The starting design is a 63-residue minibinder modelled against a bacterial DNA-binding protein. Its first helix lies across the target's strands, the following loop runs past target Y41 and F48, and its second helix rests on target residues 47 to 50.

Target: MVLTDKNNVIEALSALAEREKIPSATFFGIGFAGVATFGFYDFDDKVFIPKTYNNMELASLTGSIAWQNGKPSIHAHGTTTGADYVASGGHILDLEVGTGSIEITILRHEQKLERKIDPAIQANVLQVR

Starting design: MTEEEKEKLERTKRILKNAGAQSPGSGPKGATKEKLYKMLQWLYDDDELVDKLYEALVEEYFN

Here is the predicted structure of the unmutated complex.
Amino acid sequence: MVLTDKNNVIEALSALAEREKIPSATFFGIGFAGVATFGFYDFDDKVFIPKTYNNMELASLTGSIAWQNGKPSIHAHGTTTGADYVASGGHILDLEVGTGSIEITILRHEQKLERKIDPAIQANVLQVR
Amino acid sequence: MTEEEKEKLERTKRILKNAGAQSPGSGPKGATKEKLYKMLQWLYDDDELVDKLYEALVEEYFN
């Protein structure tokens, strides 16, 4: 999958999973991010600490596709670098293509997988049987 | 709101939706007004923008 022109990565993966009825998948990507927002989860305060970066190389993108409450559930982490080559990254809250492209390789699996909120940590956890 | 501010509002809604999907207390249906304001302050360095976005989001999610 190759995305351009301000495409939103999470939205595009969700739409693909729904259209193709993907039971579960693993994906990886590289490219150039117009906007990338990462989140760090504070387990004490149970809140995401977000940060947005603009116009960055997408040095890594990894994640999985699963299902929750009948809808696609996309879980992604990534790394961006700028002109100074300093890397930042983590959990992805938003990822949008700007100039250039983001290419994503998707490996479909046969088993349907789901995610469920773990009440002890208030975070979504992949359910594997 | 300017067009730029409207774009930031829509991007902020996506961020909140995706945060809530991972942890409900960080999203539009589970966040408190206090947590929402904190997240806006972390996202933006402009106090006037933060206040504008906060008012719009409180109106949408708490009314």

All structures and binding effects described here are computed, with none measured. Each candidate edits the binder and is compared with the working design, the best so far.

## Candidate 1: M39F

M39, in the binder's second helix, packs against target V47. With phenylalanine there, computed binding goes up, and the edit enters the working design. The ring meets target F48 and P50, whose nonpolar surfaces probably suit a flat aromatic group better than a flexible chain.

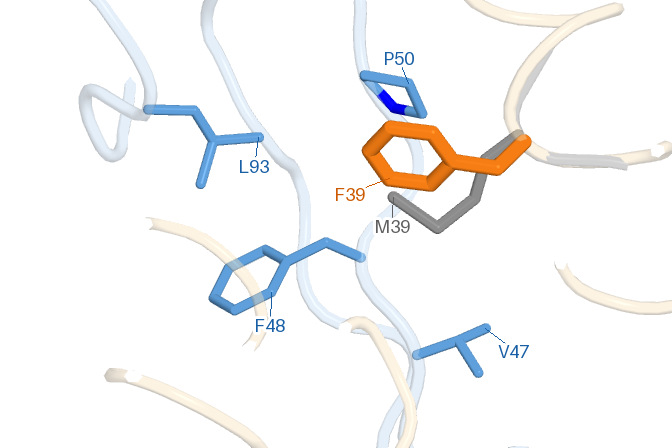
M39F near target V47, F48 and P50, with the old side chain gray, the new one orange and target residues blue. Only one of the repeated predictions is pictured each time, with dashes for its possible hydrogen bonds; the text counts only contacts that most of the models share.

## Candidate 2: R11E + F39L + W42R

Binder R11 touches target V35 and forms a salt bridge with E96, while binder F39 and W42 cover target F48, I49 and P50. The combination is predicted to destabilize the complex severely, and no reliable pose emerges. Charge repulsion at target E96 and the loss of aromatic packing could both contribute.

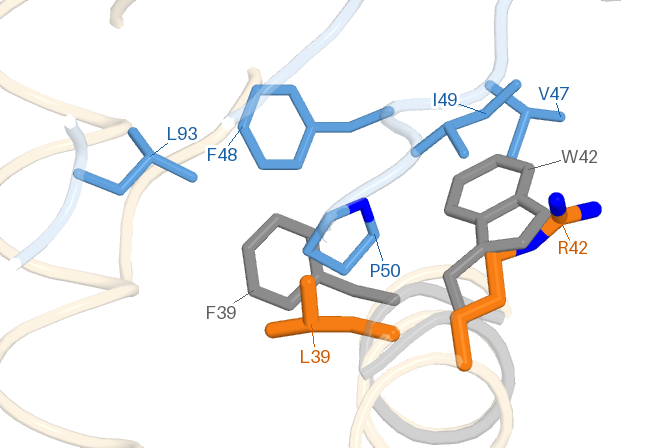
W42R and F39L beside target F48, I49 and P50.

## Candidate 3: R11A + I15W + F39L

These edits replace binder R11, the partner of target E96; I15, which lies on target T37, L93 and D94; and F39, on target F48 and P50. Computed binding falls steeply, leaving the binder's placement uncertain. A lost salt bridge, a crowded tryptophan or the smaller leucine might be responsible.

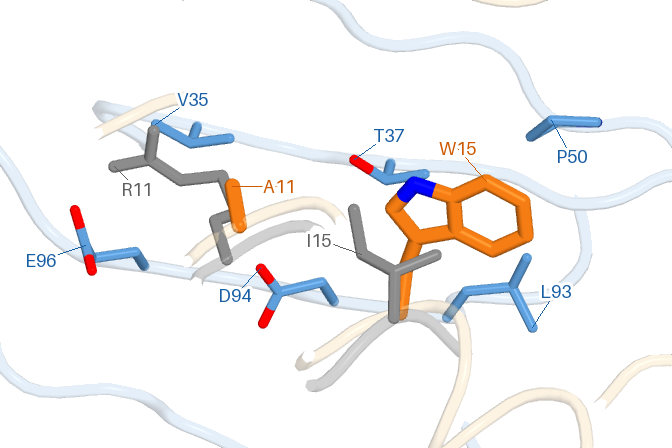
I15W and R11A near target T37, L93, D94 and E96.

## Candidate 4: Q22S + S23D + P24M

Where the first helix ends, binder Q22 touches target F48 and H91 and hydrogen bonds to N124. Binder S23 bonds to target Y41 and Q122, and P24 rests on target I117. Computed binding goes down. The replacements only graze the target, and binder A21 and S26 lose hydrogen bonds, suggesting that the whole turn loosens.

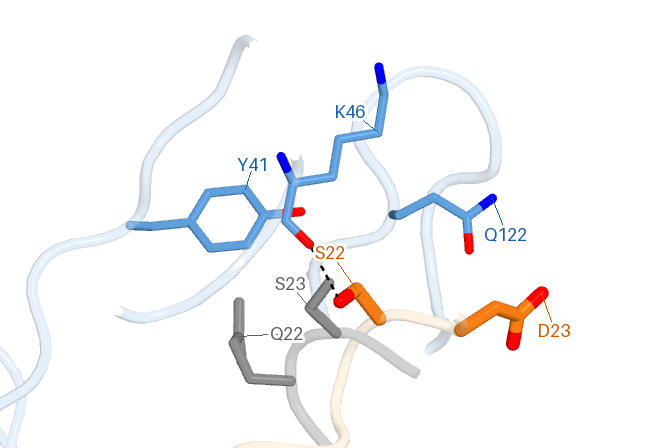
Q22S and S23D near target Y41, K46 and Q122, with the old binder laid onto the new pose.

## Candidate 5: Q22F

Binder Q22 sits against target F48 and H91, with both its side chain and backbone bonded to the N124 backbone. The edit is predicted to destabilize the complex. F22 touches target V47 instead, and binder A21 and S23 lose their bonds to target N124 and Y41. In this setting the ring apparently fails to settle where glutamine sat.

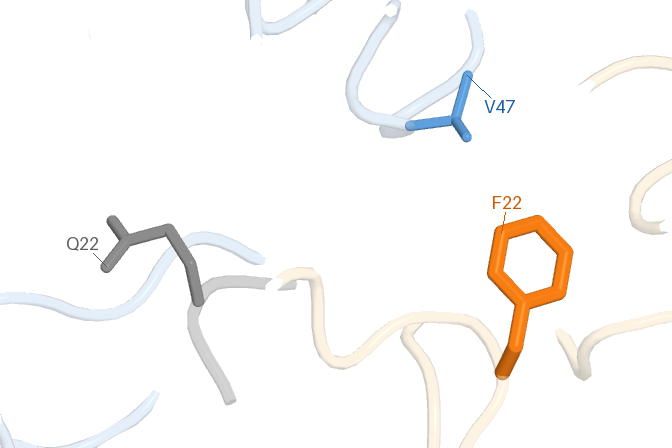
Q22F beside target V47, with the old binder laid onto the new pose.

## Candidate 6: S26W

In the binder's loop, S26 touches target F48 and hydrogen bonds to its backbone. Tryptophan lowers computed binding. It packs on target V47 and F48 and bonds to the K46 backbone, which seems a poor exchange for serine's short, close link.

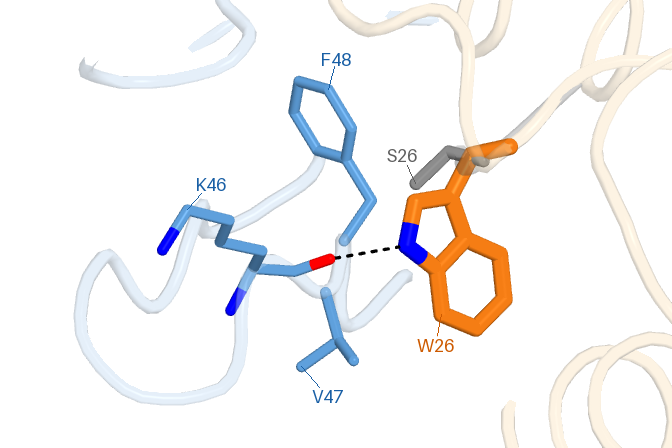
S26W with target K46, V47 and F48.

## Candidate 7: R14Y + N18P + F39L

Binder R14 forms salt bridges with target D94 and E96, N18 bonds to the target L93 backbone, and F39 covers target F48 and P50. A large destabilization is predicted, with no dependable pose. Removing the charge and putting proline inside a helix are both plausible causes. F39L is common to candidates 2, 3 and 7 but is never tested alone.

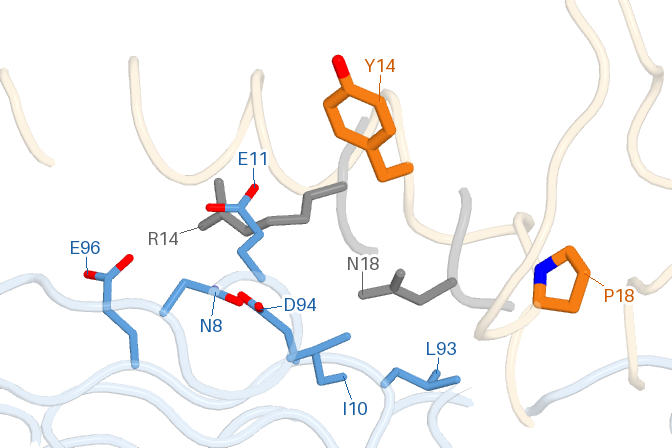
R14Y and N18P near target L93, D94 and E96, with the variant laid onto the earlier design's pose.

## Candidate 8: S23G

Binder S23 lies against target Y41 and F48, hydrogen bonding to Y41 and the Q122 backbone. Computed binding goes up, so G23 joins the working design. Glycine only brushes these residues, but binder Q22 now reaches target H75 and R14 packs on target D94. A more flexible turn may let its neighbours sit better.

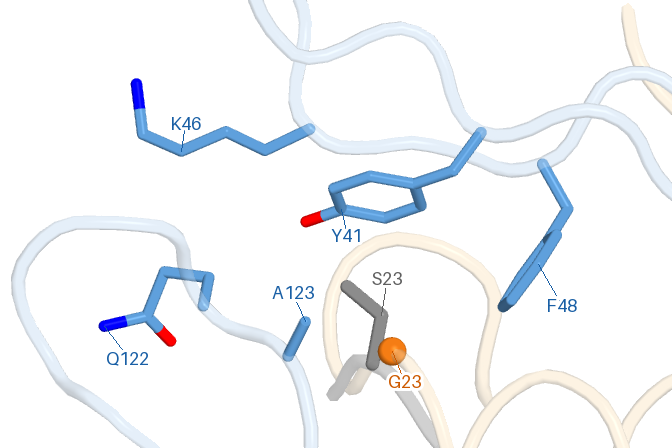
S23G among target Y41, F48, Q122 and A123.

## Candidate 9: Q22F

Now next to glycine, binder Q22 touches target F48, H75 and H91 and keeps a backbone bond to N124. Phenylalanine sends computed binding sharply down. The binder shifts, F22 finds no lasting contact, and binder A21 loses its bond to target N124. Glycine alone evidently does not accommodate the ring.

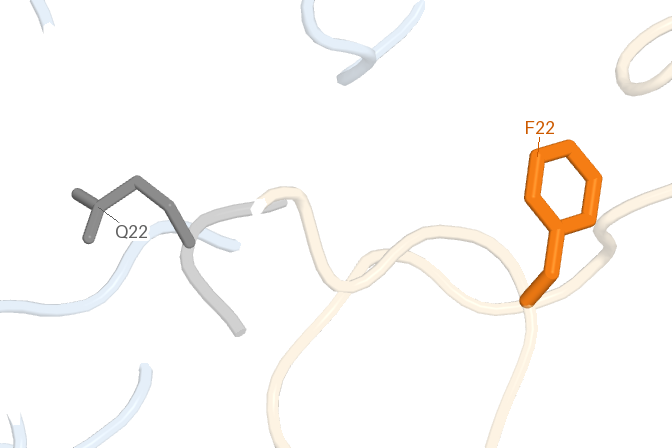
Q22F, with the old binder laid onto the new pose and no target residue close enough to draw.

## Candidate 10: A21E + Q22F + L49I

Binder A21 makes a backbone bond to target N124, Q22 sits on target F48, H75 and H91, and L49, in the third helix, has no stable target contact. Together the edits are predicted to stabilize the complex, and all three are carried forward.

E21 hydrogen bonds to target S73, while F22 nestles among target F48, I74, H75, H91, R115 and N124. Both keep backbone bonds to N124, and binder N18 now bonds to target H91. Binder I49 stays off the interface. Since Q22F alone lowers computed binding, the ring seems to need support, perhaps from glutamate holding the helix end in place.

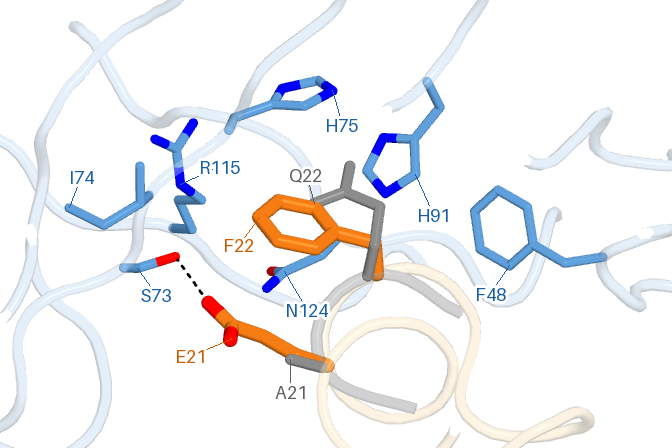
Q22F and A21E with target F48, S73, H75, H91 and N124.

## Candidate 11: S26Y

Binder S26 still hydrogen bonds to the target F48 backbone. Tyrosine is predicted to destabilize the complex greatly. The binder moves, Y26 makes no sustained contact, and E21 lets go of target S73. As with tryptophan, a large ring seems unable to stand in for the small hydroxyl.

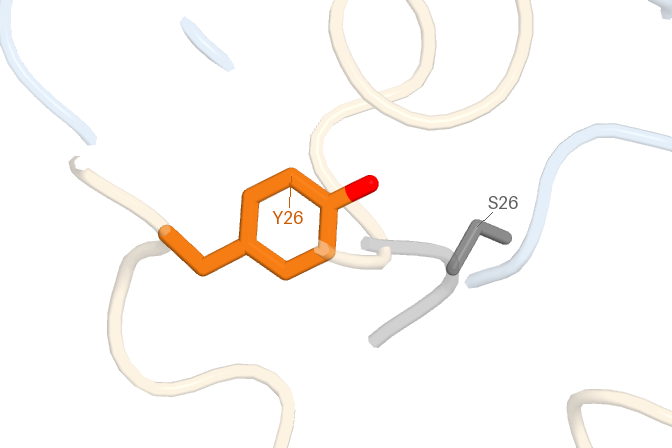
S26Y, with the old binder laid onto the new pose and no target residue within drawing range.

## Candidate 12: R14P

Binder R14 pairs with the acidic target residues D94 and E96. With proline, computed binding drops. P14 merely grazes target L93, so the cost probably comes from the missing salt bridges, perhaps with some distortion of the helix.

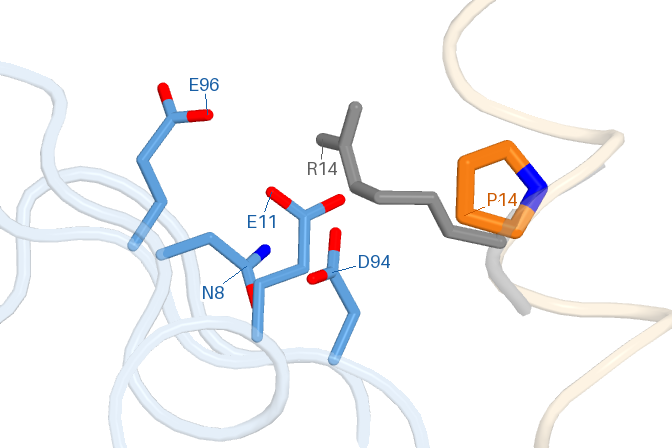
R14P near target D94 and E96.

## Candidate 13: A19L + E21L + L43I

Binder A19 lightly touches target F48 and L93, E21 bonds to target S73 and N124, and L43 packs on target P50. Computed binding goes far down, and the complex has no trustworthy pose. Leucine cannot reproduce the side-chain bond to S73, though crowding at position 19 or altered packing at 43 could also matter.

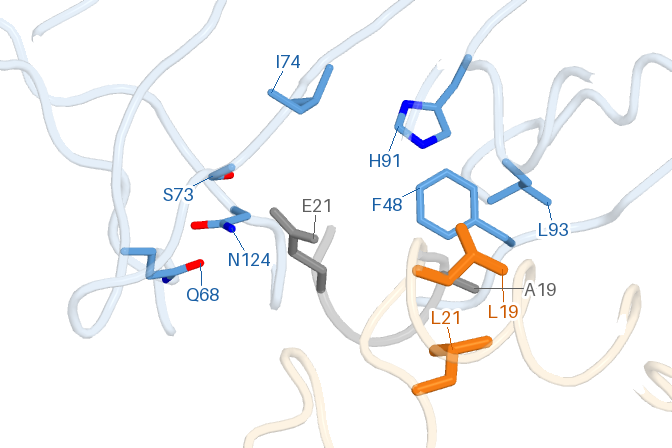
E21L and A19L near target F48, S73 and L93, with the variant laid onto the earlier design's pose.

## Candidate 14: S26P

This edit replaces binder S26, the loop's link to the target F48 backbone. The predicted destabilization is large. P26 hardly meets target V47, binder P24 leaves target I117 for Y41 and K46, and binder K35 loses target V47. Proline cannot donate a hydrogen bond and probably reshapes the loop.

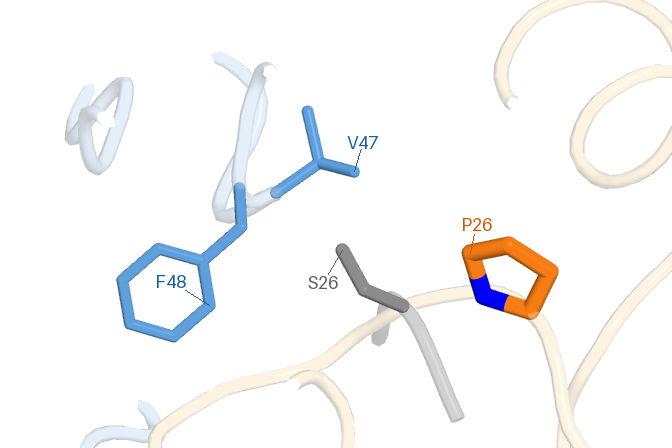
S26P beside target V47 and F48.

## Candidate 15: F22D

Binder F22 fills the site lined by target F48, I74, H75, H91 and R115. Aspartate brings computed binding down. D22 still touches target F48, bonds to H91 and keeps the N124 backbone link, but binder N18 and E21 lose their bonds to target H91 and S73. The new polar contact apparently cannot make up for the ring's broad packing.

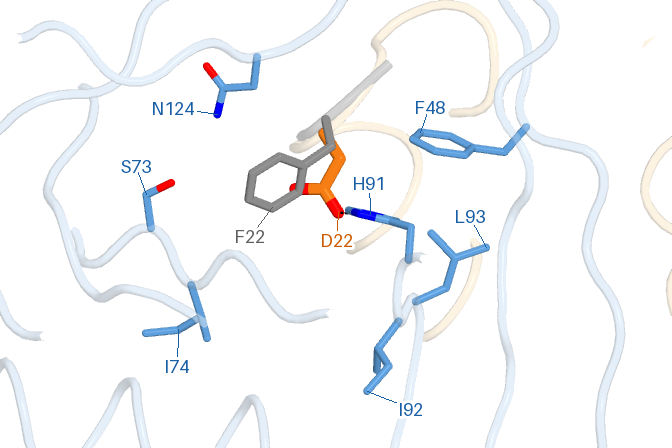
F22D among target F48, S73, H91 and N124.

## Candidate 16: E21A

Binder E21 holds target S73 through its side chain and N124 through its backbone. Restoring alanine is predicted to destabilize the complex strongly. The pose changes, A21 drifts out of contact, and binder F22 loses target F48 and I74. This isolates glutamate's importance in the working design and supports the idea that it seats the ring.

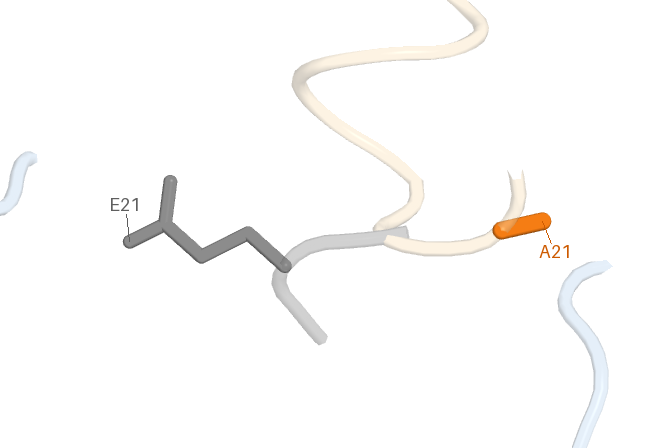
E21A, with the old binder laid onto the new pose and no target residue near enough to show.

## Candidate 17: F22V

The ring of binder F22 spans from target F48 and H91 to I74, H75 and R115. With valine, computed binding plunges. V22 packs only on target F48 and H91, and binder E21 loses target S73. Being nonpolar seems insufficient, as this short, branched side chain leaves much of the site empty.

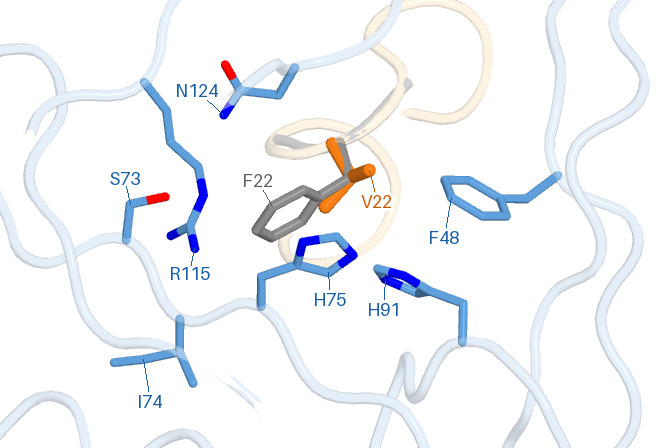
F22V with target F48, I74, H75, H91 and R115.

## Candidate 18: F22Y

Binder F22 points its ring into the site bordered by target I74, H75 and R115. Adding a hydroxyl lowers computed binding. Y22 retains target F48, H75, H91 and N124 and gains A123, but loses I74 and R115. The bonds from binder N18 to target H91 and E21 to target S73 also disappear, suggesting that the hydroxyl nudges the helix end out of position.

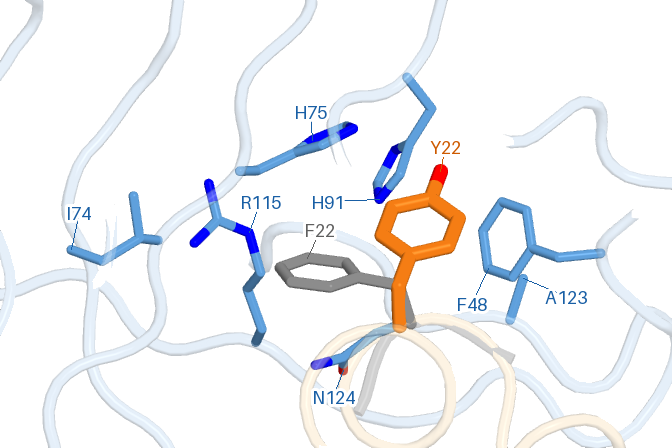
F22Y among target F48, H75, H91, A123 and N124.

## What the target wants

The best design is candidate 10, carrying A21E + Q22F + S23G + M39F + L49I. Its computed binding is far above that of the starting design, and its interface is predicted with confidence.

Final design: MTEEEKEKLERTKRILKNAGEFGPGSGPKGATKEKLYKFLQWLYDDDEIVDKLYEALVEEYFN

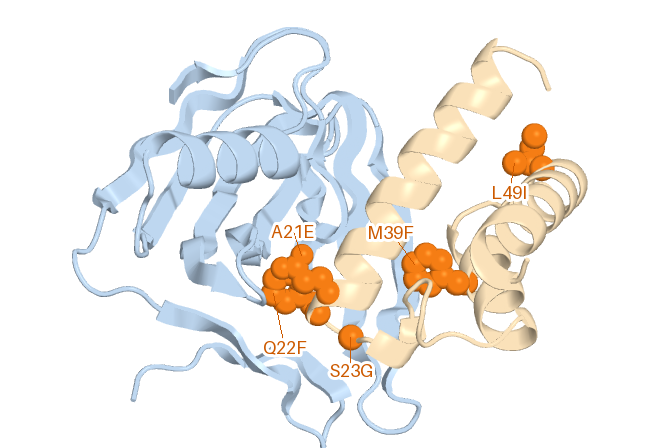
The final complex, with the target pale blue, the binder pale orange and side chains that differ from the start as orange spheres.

The predictions favor a cooperative pair at the end of the binder's first helix: glutamate at 21 to bond with target S73, and phenylalanine at 22 to fill the site around target F48, H75 and H91. Both make backbone bonds to target N124. In the loop, they favor glycine at 23 and a small hydrogen-bonding serine at 26.

On either side, the modelled interface uses binder arginines 11 and 14 against target D94 and E96, with I15 and N18 along target L93. Binder F39, W42 and L43 provide nonpolar cover for target residues 47 to 50. Apart from 14 and 39, these flanking positions are edited only in combination, so their individual needs are less certain.

The predictions argue against phenylalanine at 22 without glutamate at 21, against aspartate, valine or tyrosine in that ring's place, against large aromatics at 26, and against proline at 14 or 26.